The target is a carboxypeptidase regulatory-like domain-containing protein from Blastopirellula.

Target sequence: MKTRKAVGLGLVALLIGTLGCTAERRLPDRIDVTGKVTLGGEPLPAGSISFSSEKDIADGMVASADIKDGQYAAKVPLGEKKVVIHSIIQTSDPAHEFMDLIPVQYNKKSTLTADVSVGNSEFDFHLTK

Starting minibinder: SEEEIMRDVRRFVIIVLLYMRDSDDKEEVKKHALMLASEAINRNPEAAEIVKKILKEIFELLQ

The two are predicted to dock like this:
Amino acid sequence: MKTRKAVGLGLVALLIGTLGCTAERRLPDRIDVTGKVTLGGEPLPAGSISFSSEKDIADGMVASADIKDGQYAAKVPLGEKKVVIHSIIQTSDPAHEFMDLIPVQYNKKSTLTADVSVGNSEFDFHLTK
Amino acid sequence: SEEEIMRDVRRFVIIVLLYMRDSDDKEEVKKHALMLASEAINRNPEAAEIVKKILKEIFELLQ
Repeated sequence: MKTRKAVGLGLVALLIGTLGCTAERRLPDRIDVTGKVTLGGEPLPAGSISFSSEKDIADGMVASADIKDGQYAAKVPLGEKKVVIHSIIQTSDPAHEFMDLIPVQYNKKSTLTADVSVGNSEFDFHLTK
Repeated sequence: SEEEIMRDVRRFVIIVLLYMRDSDDKEEVKKHALMLASEAINRNPEAAEIVKKILKEIFELLQ
């Protein structure tokens, strides 16, 4: 009598469970997103761009990239994103050591968006001063 | 690298401090700080503990 003779059935259930985990891989979690950024008609020389959703914020997965010579490349989770752009400079004025060259309508109060999906992964932003 | 971590943490702090100086809306600043913290952690997972400590300090100042 094996006082534990039901153990063999447990091993089969474990095998089925592991197969279920692999069946959920369908779309990439993140894709390559690229684009251009201009400010007042000129390529933004340096800055940063962020792509976020409420889920991305909660998960610690807010994507970002440096902007160099008006261009950026980032790996961004799929879905609708709010876009925030910054260009922080350091000044010689001790009362205003740092400032952001990007107007508030493109950072703190941004309404910029990007709907990131397979086949829709290039987003250009032409900002006014 | 440690240089990249410090650059990203420093940028996070500078942007939040600018918003705290320039905004009357504490909830708006808190929302932006959460986004920036999540960004910094995503870029540099090794910085998560220090970013979370800084974020806690920011939220205490914003009470």

All structures and binding effects described here came from computational prediction, not laboratory measurement.

## Binder position 23

The first variant had asparagine in place of Ser23, a binder loop residue that grazed the target's Lys108. It was predicted to bind worse than its parent, the starting design, and was dropped. Asn23 held no steady contact, though so marginal a loss hardly explained the result.

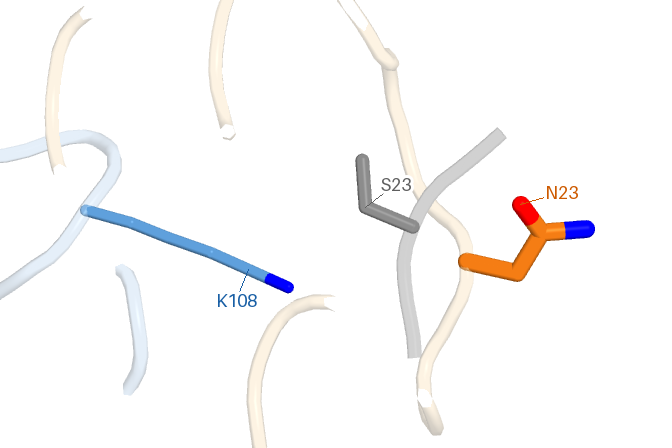
Asparagine (orange) in place of Ser23 (gray), near the target's Lys108 (blue). Here and below, any dashes link polar atoms that lie close in one sampled model; only those that persist from model to model count as bonds in the text.

## Binder positions 28 and 42

Helix 2 received leucine in place of Glu28, which brushed the target's Lys108 and Lys109, and histidine in place of Asn42, which lay against its Met61 and Val62. The variant underperformed in silico and was discarded. Leu28 touched Lys109. His42 hydrogen-bonded to the target's Arg30 but lacked asparagine's bond to the Val62 backbone, possibly a poor trade.

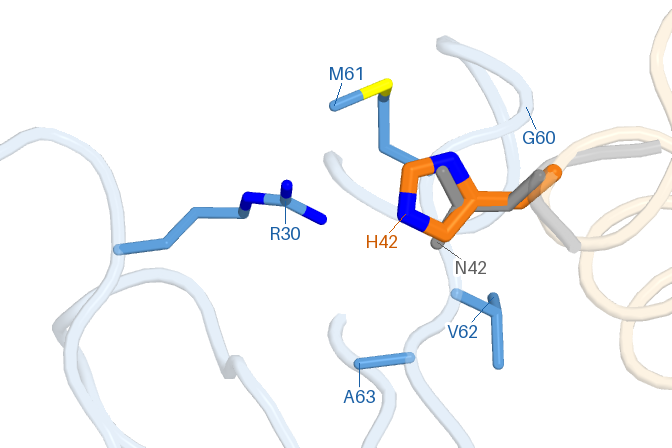
Histidine in place of Asn42, near the target's Arg30, Met61 and Val62.

## Binder positions 18 and 34

Next came isoleucine in place of Leu18, which rested on the target's Phe98 and Met99 from helix 1, and lysine in place of Leu34, which skimmed its Ile57. This variant came out ahead in the prediction and became the parent. Ile18 also reached the target's Ile88, and the binder's Arg21 gained a hydrogen bond to the Phe98 backbone. Lys34 stayed peripheral, so fuller hydrophobic packing at 18 was the likelier cause.

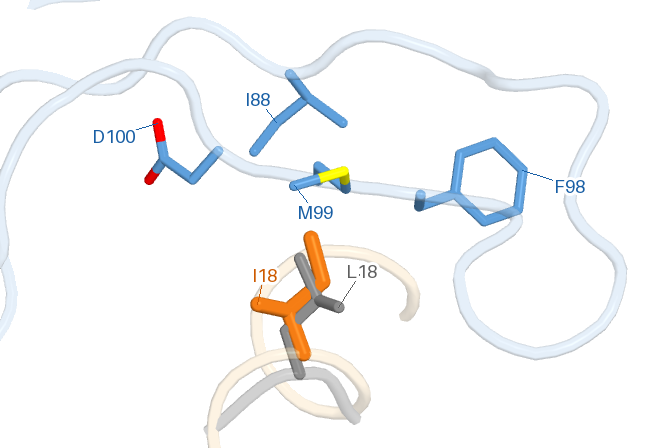
Isoleucine in place of Leu18, among the target's Ile88, Phe98 and Met99.

## Binder positions 18 and 39

Valine in place of Ile18 accompanied tryptophan in place of Glu39, which hydrogen-bonded to the target's Ser50 and Ser64. By the model, the variant was far less likely to bind, and the parent stayed. The shorter Val18 touched only Phe98, while Trp39 kept the Ser64 bond but not the one to Ser50. Thinner packing at 18 or crowding at 39 could have been responsible.

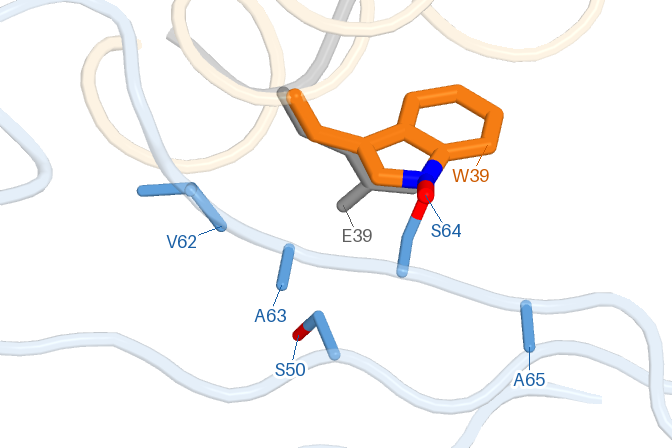
Tryptophan in place of Glu39, near the target's Ser50, Val62 and Ser64.

## Binder positions 10 and 38

This variant had histidine in place of Arg10, at the fringe of the target's Phe98, and arginine in place of Ser38, which hydrogen-bonded to the target backbone at Asp56, Ile57, Met61 and Val62. It was far inferior by the score and was set aside. His10 made no lasting contact, and Arg38 kept only the Ile57 bond. A long side chain probably fitted badly where a small hydroxyl had nestled.

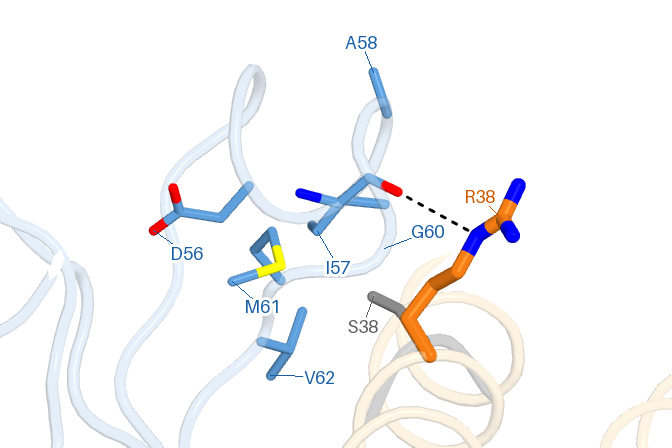
Arginine in place of Ser38, beside the target's Asp56, Ile57, Met61 and Val62.

## Binder positions 21 and 43

Leucine in place of Arg21, which bonded to the target's Phe98 backbone, was paired with tyrosine in place of Arg43, which bonded to its Ser64. The variant was predicted to bind far worse and was not kept. The model could not place it reliably, so its contacts were unknown. Losing either arginine's long polar reach may have mattered.

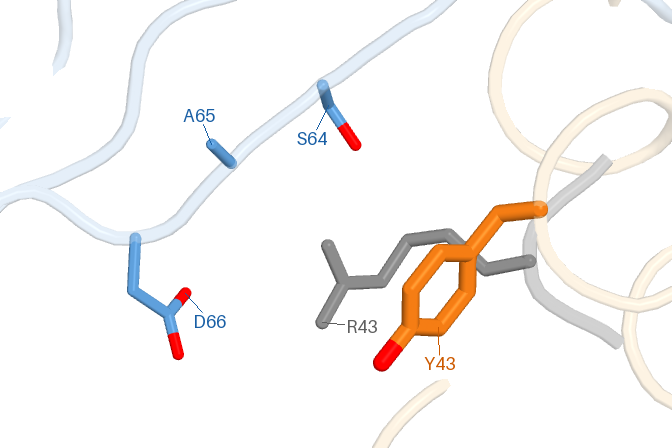
Tyrosine in place of Arg43, overlaid on the parent's pose near the target's Ser64 and Asp66.

## Binder positions 14 and 34

The changes were leucine in place of Ile14, which sat against the target's Phe98, and phenylalanine in place of Lys34, at the edge of its Ile57. The pair came out far behind in the prediction and was dropped. Leu14 still met Phe98, Phe34 leaned on Ile57, and the binder's Met35 and Glu39 lost the target's Ser50. These shifts did not clearly explain so large a decline.

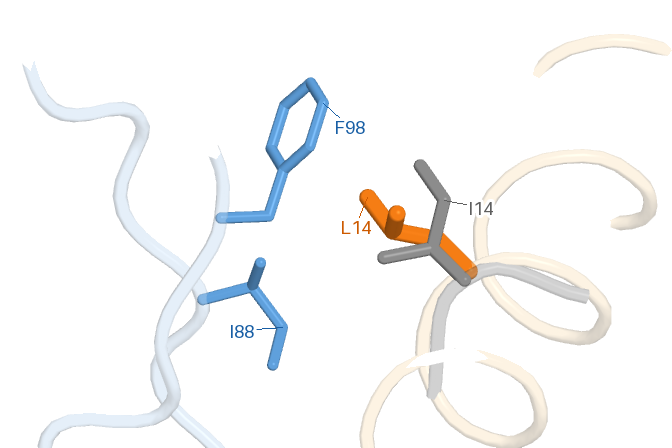
Leucine in place of Ile14, near the target's Ile88 and Phe98.

## Binder positions 28 and 43

In this parent, Glu28 touched the target's Lys108 and formed a salt bridge with Lys109. The variant had tyrosine in place of Glu28 and alanine in place of Arg43, the partner of the target's Ser64. It underperformed badly in silico and was discarded. Tyr28 bonded to the Lys108 backbone but could form no salt bridge, and Ala43 scarcely reached Ser64. Either lost polar contact could have hurt.

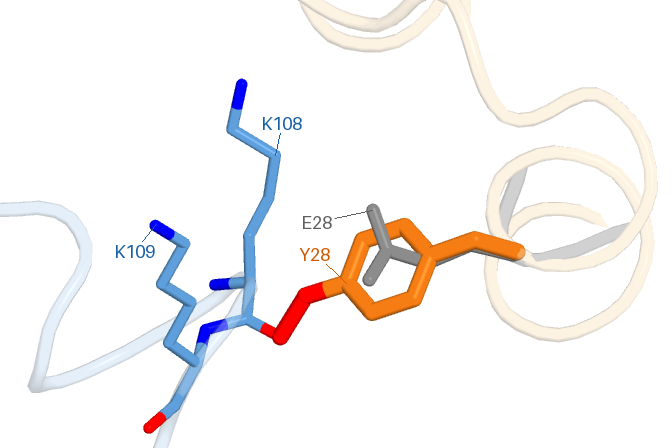
Tyrosine in place of Glu28, near the target's Lys108 and Lys109, with the parent overlaid on the new pose.

## Binder positions 35 and 52

Tyrosine went in place of Met35, which contacted the target's Ser50, Ile57, Val62 and Val84, and phenylalanine in place of Lys52, a helix 3 residue without steady target contact. The model rated the variant much less likely to bind, so the parent remained. Tyr35 hydrogen-bonded to Ser50 and Phe52 stayed off the interface, but the binder's Glu28 lost its salt bridge. The ring at 35 may have displaced helix 2.

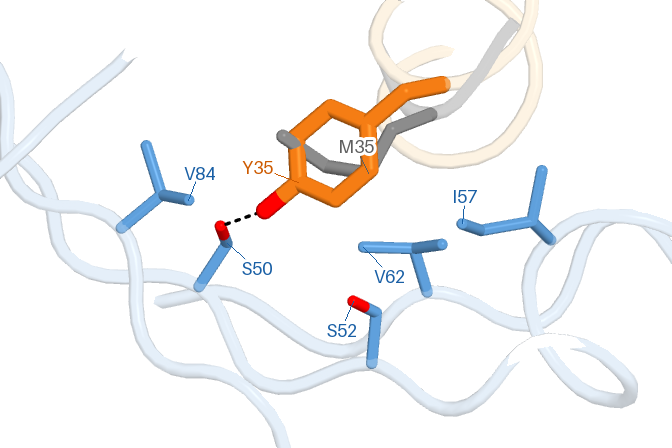
Tyrosine in place of Met35, among the target's Ser50, Ser52, Ile57, Val62 and Val84.

## Binder positions 38 and 43

Proline in place of Ser38 and histidine in place of Arg43 altered the residues bonded to the target's backbone around Ile57 and to its Ser64, respectively. Far inferior by the score, the variant was dropped. No trustworthy pose emerged. Proline lacks serine's hydroxyl and tends to disrupt helices, a plausible cause, although the shorter His43 may have contributed.

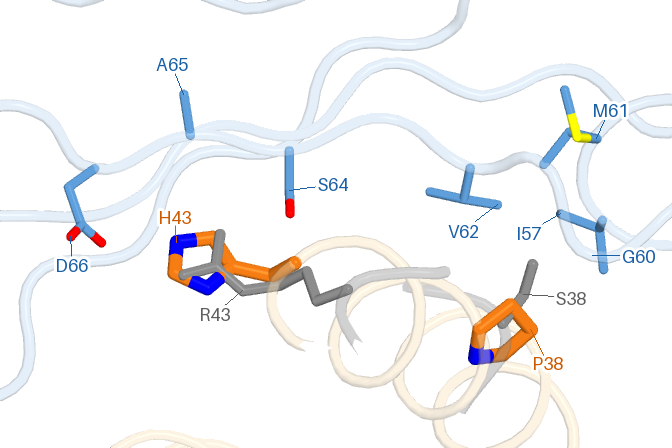
Proline in place of Ser38 and histidine in place of Arg43, near the target's Ile57, Val62 and Ser64.

## Binder position 32

The sole change was asparagine in place of His32, which touched the target's Val84 and Lys108 and hydrogen-bonded to its His86. The variant outperformed the parent in silico and replaced it. Asn32 bonded to the Lys108 backbone, and the binder's Tyr19 took over the bond to His86, an arrangement the smaller amide apparently allowed. The binder's Met35 and Glu39 lost the target's Ser50, suggesting those contacts were dispensable.

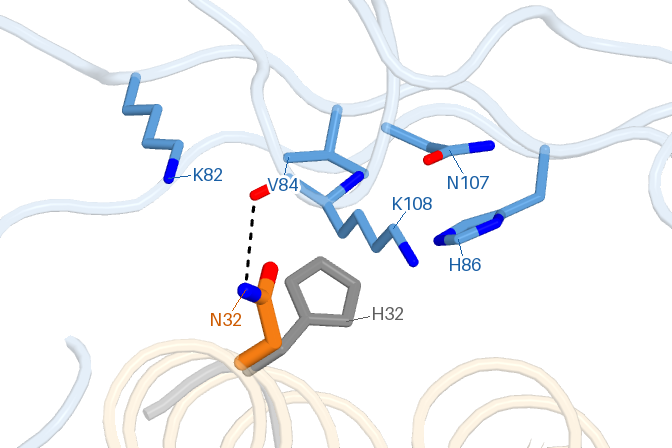
Asparagine in place of His32, near the target's Val84, His86 and Lys108.

## Binder positions 21 and 39

This variant carried phenylalanine in place of Arg21, the partner of the target's Phe98 backbone, and aspartate in place of Glu39, which lay against its Val62 and Ser64. It was predicted to bind much worse and was set aside. Phe21 found no stable contact. Asp39 still bonded to Ser64, but the binder's Ser38 lost the target's Asp56 and Ile57. The missing arginine bond or a shifted helix 2 could have accounted for it.

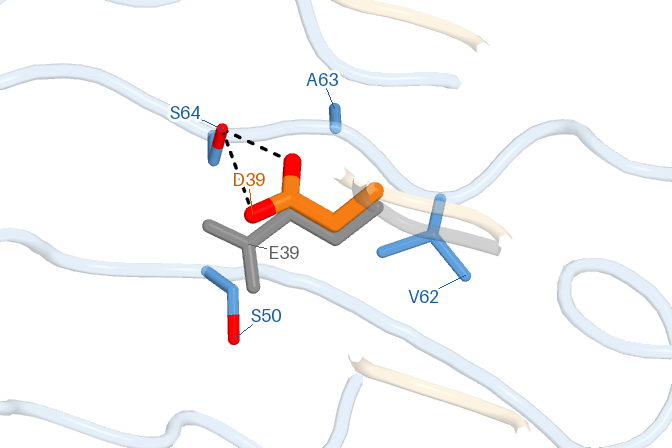
Aspartate in place of Glu39, near the target's Val62 and Ser64.

## Binder positions 31 and 35

Tyrosine in place of Lys31, which had no steady target contact, came with leucine in place of Met35, which touched the target's Ile57, Val62 and Val84. The variant came out ahead in the prediction and became the parent. Tyr31 settled against Ile57, and Leu35 against the target's Ser52 and Ile57. Better cover of the hydrophobic Ile57 was a likely reason, though neither change was tested alone.

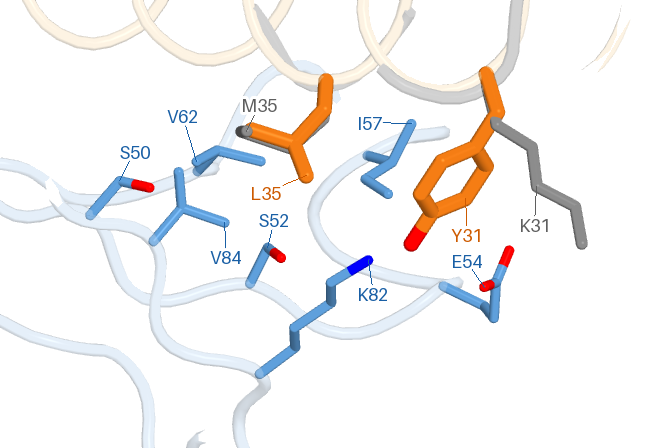
Tyrosine in place of Lys31 and leucine in place of Met35, near the target's Ser52 and Ile57.

## Binder positions 35 and 50

Alanine in place of Leu35, which met the target's Ser52 and Ile57, was combined with leucine in place of Ile50, off the interface in helix 3. The variant was about level by the score, and the parent was kept. Ala35 still touched Ile57, while Leu50 made no steady contact. Position 35 seemingly needed little bulk with Tyr31 nearby.

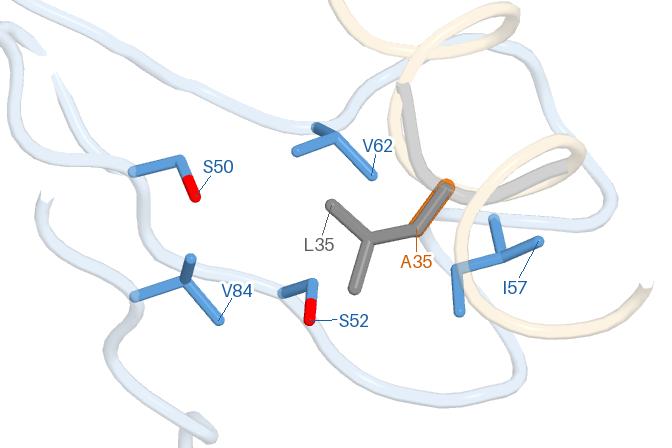
Alanine in place of Leu35, near the target's Ser52 and Ile57.

## Binder positions 6 and 34

The variant had isoleucine in place of Met6, which lacked steady target contact, and leucine in place of Lys34, which grazed the target's Ile57. It was predicted to bind about as well and was not adopted. Neither new residue gained a contact. That restoring Leu34 mattered so little pointed to Ile18 as the source of the earlier gain.

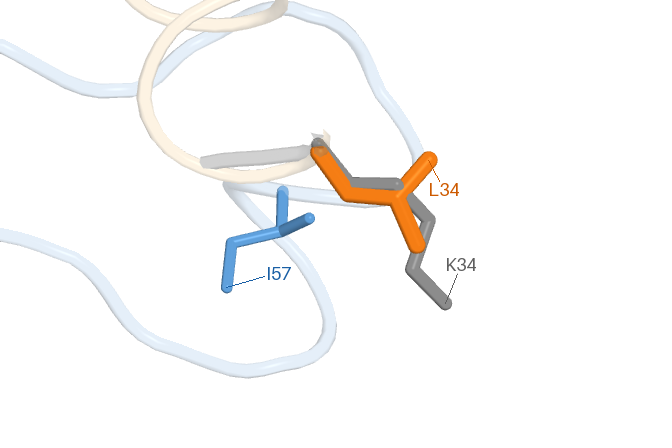
Leucine in place of Lys34, near the target's Ile57.

## Binder position 22

Glutamate went in place of Asp22, a helix 1 residue that just reached the target's Lys108. The variant performed much like the parent in silico, so the parent stayed. Glu22 hydrogen-bonded to Lys108 through its own backbone, so the longer side chain apparently added little.

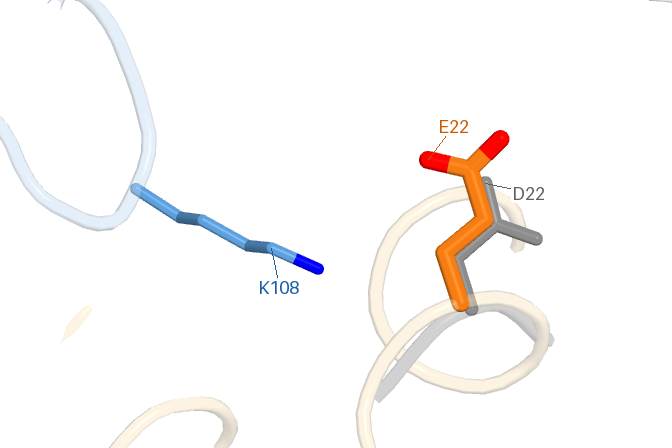
Glutamate in place of Asp22, beside the target's Lys108.

## Binder position 10

Glutamate in place of Arg10 reversed a charge at the edge of the target's Phe98. By the model, binding was about as likely as before, and the change was not kept. Glu10 had no steady contact. This tolerance suggested that Arg38, more than His10, had caused that earlier pair's decline.

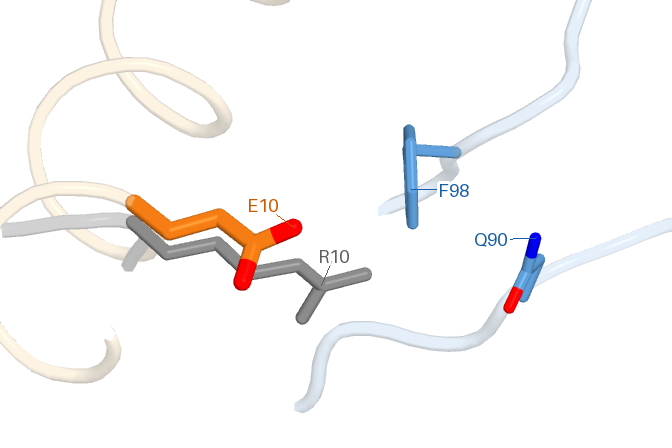
Glutamate in place of Arg10, near the target's Gln90 and Phe98.

## The resulting design

The best design carried Ile18, Tyr31, Asn32, Lys34 and Leu35. It was predicted to bind far better than the start, with a confidently modelled interface.

Final sequence: SEEEIMRDVRRFVIIVLIYMRDSDDKEEVKYNAKLLASEAINRNPEAAEIVKKILKEIFELLQ

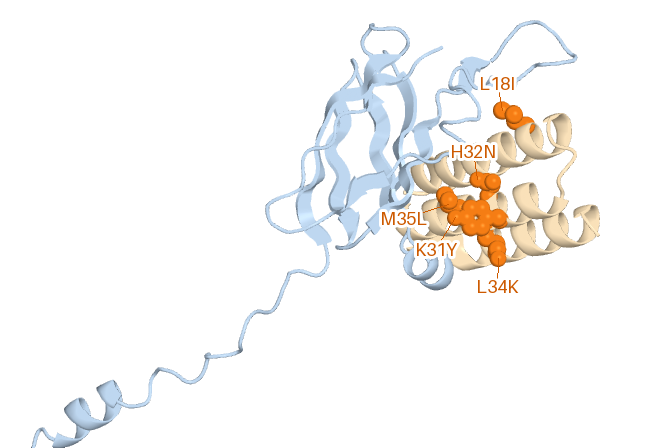
The final complex, with the target pale blue, the binder pale orange and the changed side chains as orange spheres.

On binder helix 1, the predictions favored branched hydrophobic residues (Ile14, Ile15 and Ile18) over the target's His86, Ile88, Phe98 and Met99. Beside them, the binder's Tyr19 bonded to His86 and its Arg21 to the Phe98 backbone.

On helix 2, they favored Tyr31 and a nonaromatic residue at 35 against the target's Ile57, with Glu28 and Asn32 facing its Lys108 and Lys109. Further along, small polar Ser38 and the amide of Asn42 bonded to the target backbone around Val62. The binder's long, charged Glu39 and Arg43 reached the target's Ser64, and Arg43 also paired with its Asp66.

The predictions argued against bulk or proline at 38, rings at 35 or 39, shortening 18 to valine, and giving up Arg21, Glu28 or Arg43, although each warning rested on paired changes. Asparagine at 23 was unfavorable by itself, whereas positions 6, 10, 22 and 50 appeared to leave some freedom.